The target is HypA, a bacterial maturation factor that helps deliver nickel to hydrogenases. Its site is a mostly helical surface mixing hydrophobic and acidic side chains, and the binder is a nanobody, numbered sequentially along its chain. Every structure and every change in binding described here was computed, and none was measured.

Target: MHELSIANRIVELVAEHVREAGAARATAVTVRIGGLSCVHEDALRFSFDLVREGTPLADATLQIVSVPVTIWCGPCGREVALPGIQKFACPACGTPSGDIRAGRELDLESIELESIELGEDAAAGAVPRPPSRIPLPPAP

Starting nanobody: EVQLVESGGGLVQAGGSLRLFCAASGFTLGNSNVAWLRQAPGKRREWVALINSDDDLEYADSVKDRFTISRDNAKNTVSLQMNSLKPEDTAIYFCARQVSSRTTLWGQGTQVTVSS

Folding the sequences together gives this model.
Amino acid sequence: MHELSIANRIVELVAEHVREAGAARATAVTVRIGGLSCVHEDALRFSFDLVREGTPLADATLQIVSVPVTIWCGPCGREVALPGIQKFACPACGTPSGDIRAGRELDLESIELESIELGEDAAAGAVPRPPSRIPLPPAP
Amino acid sequence: EVQLVESGGGLVQAGGSLRLFCAASGFTLGNSNVAWLRQAPGKRREWVALINSDDDLEYADSVKDRFTISRDNAKNTVSLQMNSLKPEDTAIYFCARQVSSRTTLWGQGTQVTVSS
């Protein structure tokens, strides 16, 4: 997995949204990382620190939400979270399942923006929100 | 005292090779996340290569297939083998090491100059 390429993509997307919104900068960026994405959290944080300097994200906090791998268990009739990716079977009943319902996530969940101060009433209502969840492409 | 020291820079003709070293003093690199970056005159600093805690490697497109990052834990170093050097590779090269989730240690840099 290419944590530097992912970090560059985050900066690219967020900087574009900051510009489009007319915001001063980003203050926080939230990324979802599924257990099947094979992205190292610490390496992504390191990569983000390396690439954010001199961008609208220079002082932004990177928030990472880990998404567990979830399969459908037919016999139990529900989705079940796996403790790891070594075995794709229901931890309660042991039934194997290839019906993966979560865990492949690699996306930009949200961006917090600091608006440009125009007056007491302008900041909170003037900044457009970015779209919910923007996929982060895997490294080429 | 904790520091990173880069070495191995110098003047080389185009098409030549250099090997840079990033040596840790006062601590052990281990399997930490380490990167090489460079800054050419009048340009922003850019990343060049990264080795992560699982020894997975990543390279900037501009250096891919010419540069190789590697770790030598016995010598407490990370190195950058630079082959087929071009004048546009001329820059100060920096080593950066992740110390914690929020702290990065930087070296002072070593100059690489590639003449035609």

The site comprised the target's N-terminal segment, around H2, E3 and L4, and the helix running from E41 to V51, with the loop beyond it.

## Mutant 1

L50I/A96N was predicted to bind far less strongly than the starting design. Binder L50 in CDR2 had rested against target L4 and F46, while A96 in CDR3 grazed F46. The mutant had no reliable pose, so either the altered branching or the new polar amide could have been responsible.

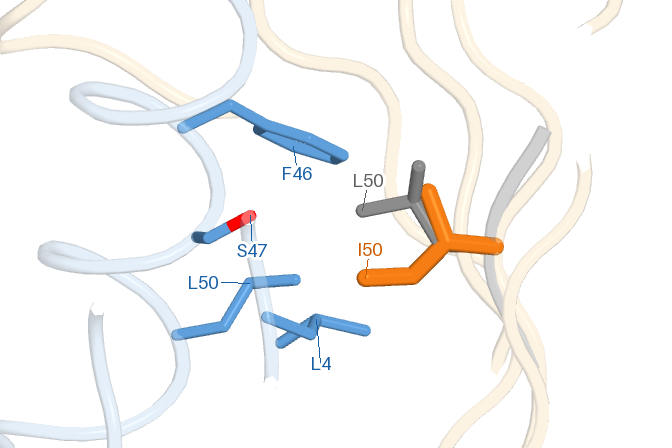
L50I laid onto the earlier pose, with the old side chain gray, the new one orange, and target L4, F46, S47 and L50 blue. Each close-up shows one of several predicted models, with close polar atoms joined by dashes; the text goes by what most predictions agree on, which may be fewer bonds.

## Mutant 2

L50Y/R97Y strengthened predicted binding and became the running best. Binder Y50 kept the leucine's contacts with target L4 and F46 and added a hydrogen bond to E3, as a ring tipped with a hydroxyl can. CDR3 position 97 only brushed F46 before and after. Y50 offered the more visible explanation, but neither edit was isolated.

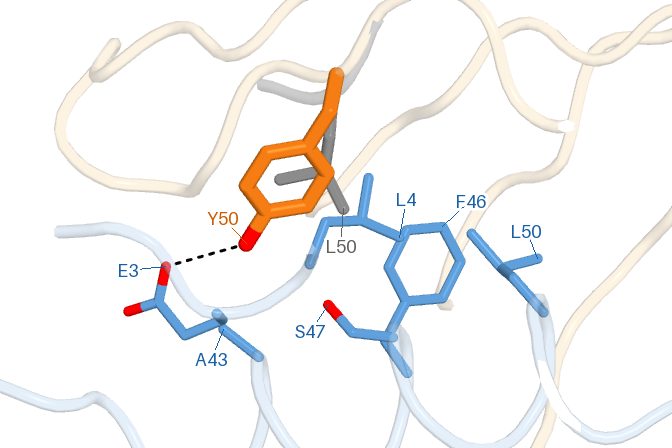
L50Y with target E3, L4, A43, F46, S47 and L50.

## Mutant 3

With N52D/E58T/A96I included, the binder was expected to fall far below the running best. In CDR2, N52 had hydrogen-bonded to target E3, and E58 to S5 and the backbone of E3 through S5. Binder A96 had touched F46. No dependable pose emerged; threonine's shorter reach, an acid near E3 or crowding at F46 may have contributed.

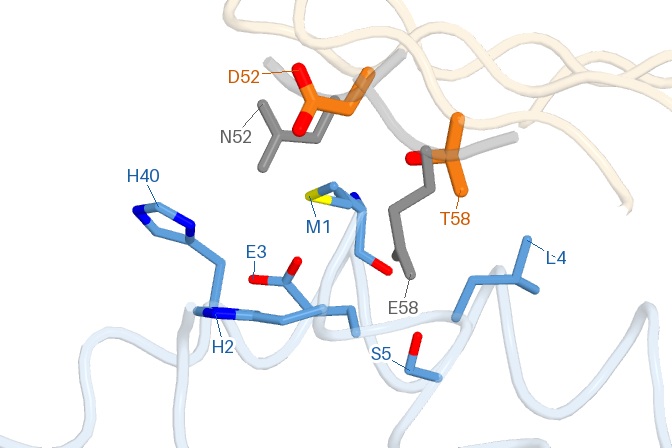
E58T and N52D with target M1 through S5 and H40.

## Mutant 4

A35Y/E58H bound far less strongly than the running best in the prediction. Binder A35 in CDR1 had sat against target F46, where a tyrosine might not fit, and histidine could hardly copy E58's hydrogen bonding. Without a credible pose, both explanations remained inferences.

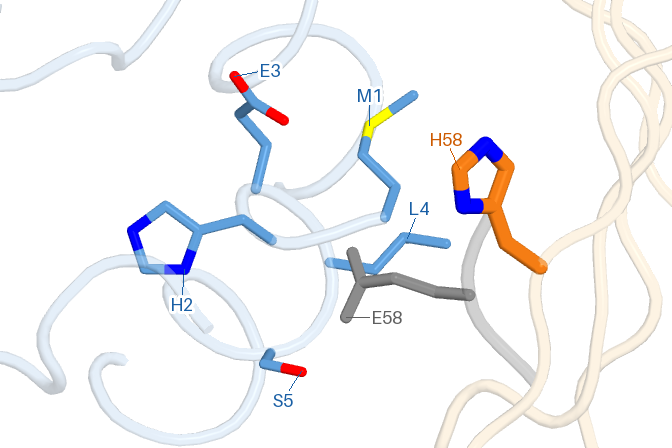
E58H with target M1, H2, E3, L4 and S5.

## Mutant 5

A35F/D54Q/Q98M greatly weakened predicted binding. Binder D54 in CDR2 had hydrogen-bonded to target H40, and Q98 in CDR3 to the backbone of D42, a bond methionine's side chain cannot replace. The mutant could not be placed with confidence. As in mutant 4, it put a rigid ring at 35, where alanine had met F46.

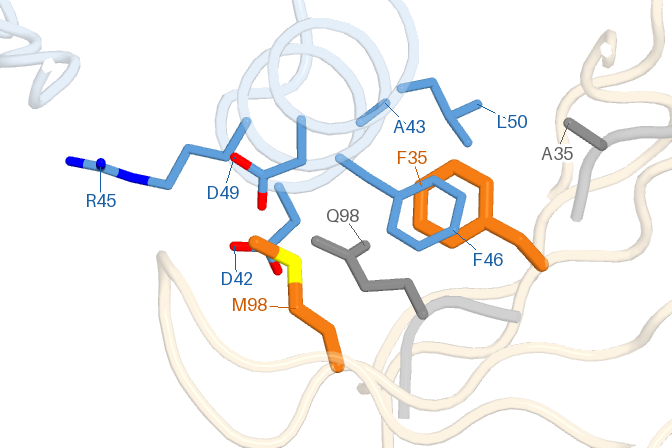
Q98M and A35F with target D42, A43, R45, F46, D49 and L50.

## Mutant 6

Carrying N33V/E58M, the binder was predicted to underperform the running best by a wide margin. N33 in CDR1 had lain against target A43 and F46, and E58 had bonded to the target's N-terminal segment. Both edits removed polar groups, but no trustworthy pose showed which mattered.

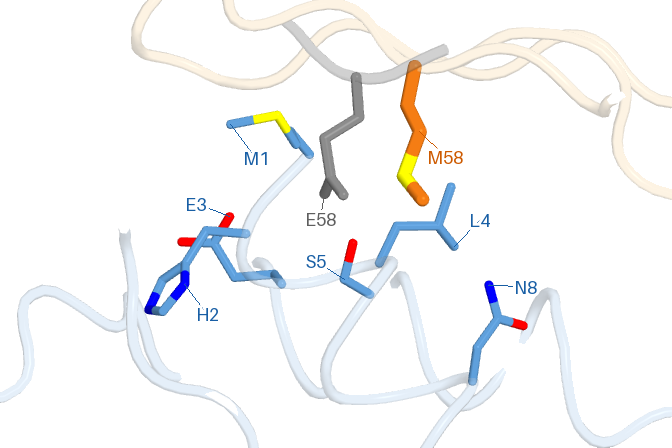
E58M with target M1 through S5 and N8.

## Mutant 7

Predicted binding for Y50W/Q98H was far weaker than for the running best. Binder W50 still contacted target L4 and F46, trading the hydrogen bond to E3 for one to S47. H98 touched F46 but lost glutamine's bond to the D42 backbone. Binder E58 also lost its backbone bonds to E3 and L4, suggesting that the larger rings disturbed the fit.

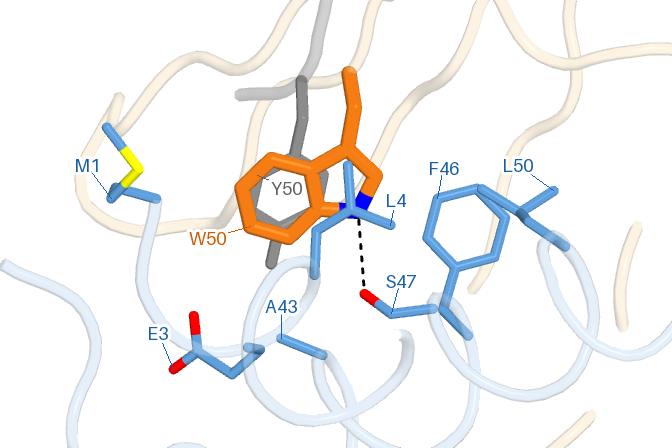
Y50W with target M1, E3, L4, A43, F46, S47 and L50.

## Mutant 8

A35M/E58L/Y97M left predicted binding about unchanged and was not kept. Binder M35 reached beyond target F46 to L4 and L50, so a flexible hydrophobic chain could be accommodated there. L58 retained only contact with L4, and position 97 remained peripheral. Added packing, and one less acid near target E3, may have offset the lost hydrogen bonds.

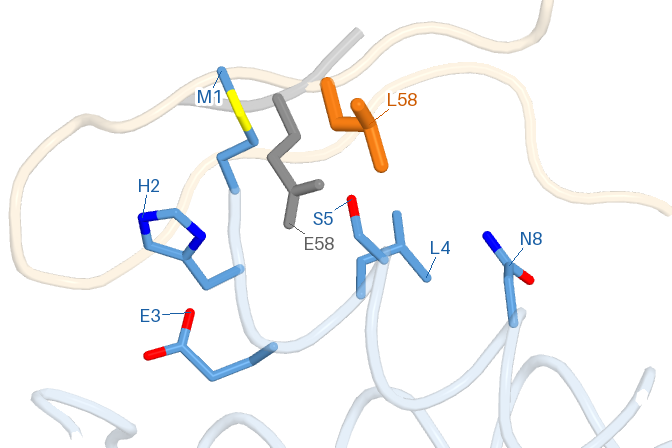
E58L with target M1 through S5 and N8.

## Mutant 9

With V34A/S101M, the binder was expected to outbind the running best, and it took that place. In CDR3, S101 had hardly reached target D42 and R45; M101 lay against both and E41, plausibly using the nonpolar stretches of these charged side chains. CDR1 position 34 still only skimmed F46. Binder A35 and Y50 gained contact with target L50, while Y50 and N52 lost their hydrogen bonds to E3.

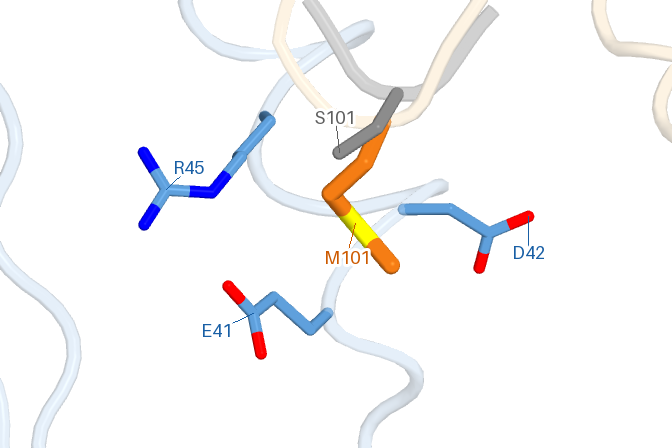
S101M with target E41, D42 and R45.

## Mutant 10

N33M/A35K was modelled as binding far less strongly than the running best, with no reliable pose. Binder N33 had touched target F46, and A35 both F46 and L50. Since methionine had been tolerated at 35, burying lysine's charge seemed a likelier problem than its length, although N33M may also have hurt.

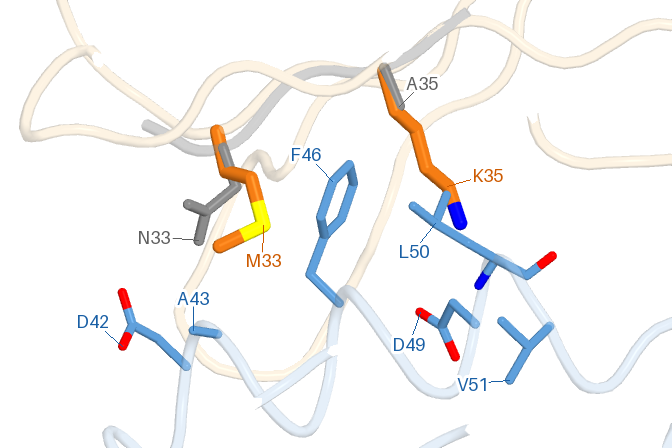
N33M and A35K laid onto the earlier pose, with target D42, A43, F46, D49, L50 and V51.

## Mutant 11

Y50L/N52D/M101S made little difference to predicted binding, and the running best stood. Binder L50 kept target M1 and F46 but lost L4 and L50, D52 touched M1 as asparagine had, and S101 gave up methionine's packing. The contacts did not explain why these losses cost so little. Aspartate at 52 was tolerable in this setting.

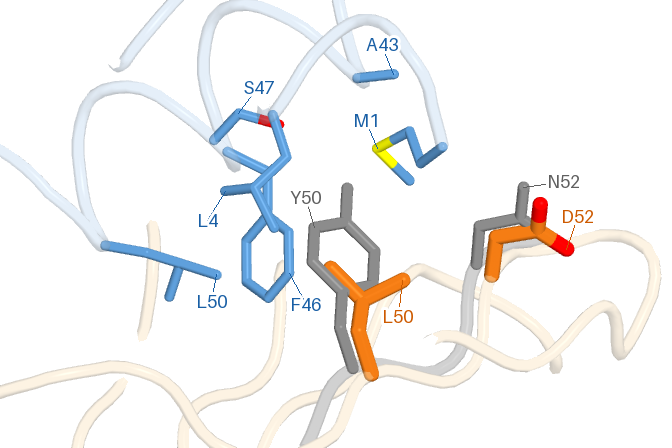
Y50L and N52D with target M1, L4, A43, F46, S47 and L50.

## Mutant 12

With Y50D/T104P present, the binder was predicted to trail the running best badly, and no convincing pose was found. Binder Y50 had covered target M1, L4, F46 and L50, an unfavorable place for a carboxylate. T104 in CDR3 had touched F46 and hydrogen-bonded to D49; proline lacks its hydroxyl and constrains the backbone. Either edit could have sufficed.

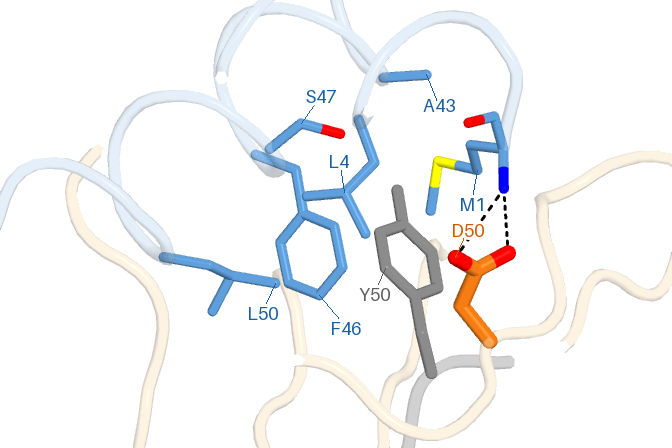
Y50D with target M1, L4, A43, F46, S47 and L50.

## Mutant 13

Y50L/N52Y/Y97R was predicted to bind more strongly than the running best and replaced it. Where binder N52 had merely touched target M1, Y52 hydrogen-bonded to the backbone of E3 and L4 and rested on A43. The restored binder L50 contacted L4 and F46, and R97 stayed marginal. Binder N33 gained a hydrogen bond to D42, while E58 exchanged its bond to M1 for packing against H2 and L4. Tyrosine's reach at 52 probably helped, though it was not tested alone.

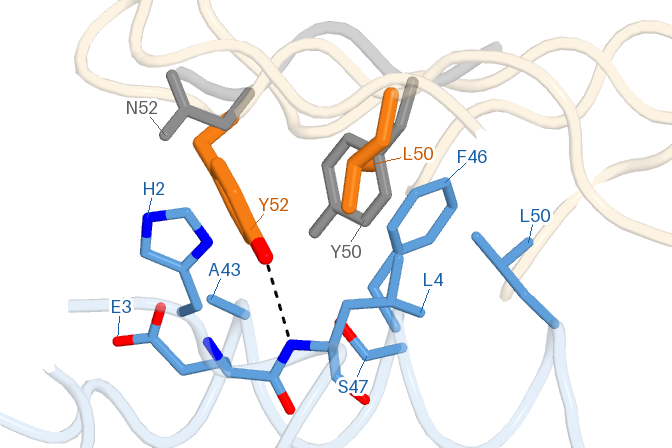
Y50L and N52Y with target H2, E3, L4, A43, F46, S47 and L50.

## Mutant 14

N33I/R97D/T104N sharply weakened predicted binding and left the pose uncertain. Isoleucine could not keep binder N33's hydrogen bond to target D42, and asparagine may have fitted F46 and D49 less well than T104. R97 had scarcely touched F46, but reversing its charge near an acidic surface may also have been costly.

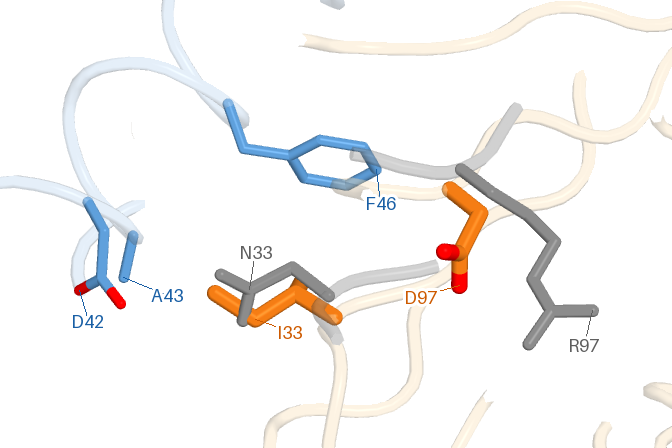
N33I and R97D with target D42, A43 and F46.

## Mutant 15

With A34I/M101S, the binder was expected to underperform the running best. S101 lost methionine's packing on target E41, D42 and R45, while position 34 still barely met F46. Binder N33 lost its bond to D42, and T104 its packing on D49. Since M101S had also appeared in the neutral mutant 11, the added bulk at 34 may have shared the blame.

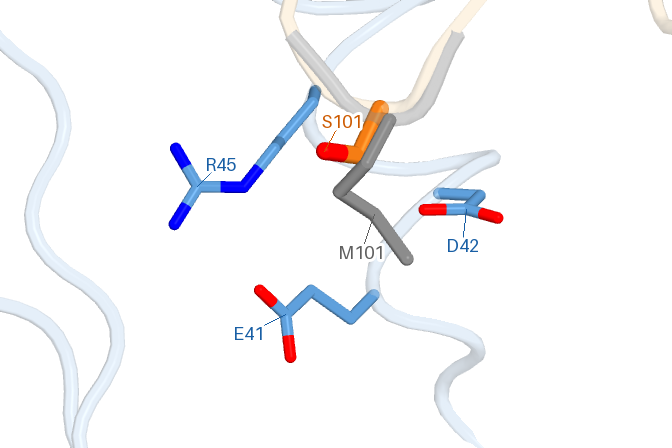
M101S with target E41, D42 and R45.

## What the target wants

The overall best was mutant 13, which differed from the start by V34A/N52Y/S101M. It had a confident modelled interface and far stronger predicted binding.

Final nanobody: EVQLVESGGGLVQAGGSLRLFCAASGFTLGNSNAAWLRQAPGKRREWVALIYSDDDLEYADSVKDRFTISRDNAKNTVSLQMNSLKPEDTAIYFCARQVSMRTTLWGQGTQVTVSS

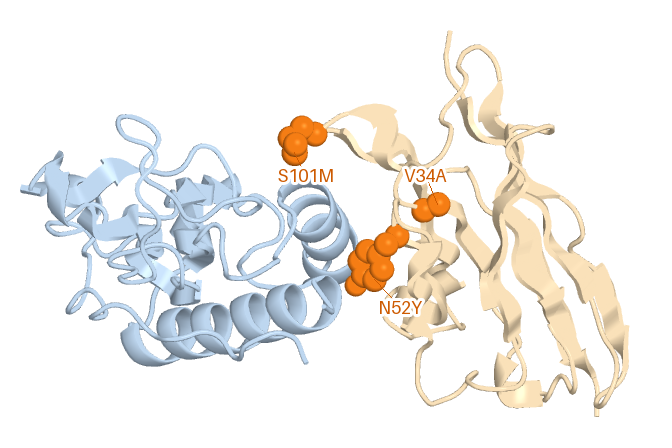
The final complex, with the target pale blue, the binder pale orange and side chains that differ from the start as orange spheres.

The predictions favored hydrophobic cover for target L4, F46 and L50, supplied by binder A35, L37, W47, L50, A96 and W106. Position 50 accepted leucine or tyrosine, and 35 alanine or flexible methionine. Around that core, they favored hydrogen-bonding side chains: binder Y52 and E58 at the target's N-terminus, N33 and Q98 at D42, and T104 at D49. Binder R45 added a salt bridge to target E53. Methionine at 101, lying along target E41, D42 and R45, was favored together with a small alanine at 34.

The predictions argued against rings at binder position 35, charges at 35 or 50, tryptophan or isoleucine at 50, and replacing N33, A96, Q98 or T104. Each of these warnings came from combined edits, so none was established for a single residue.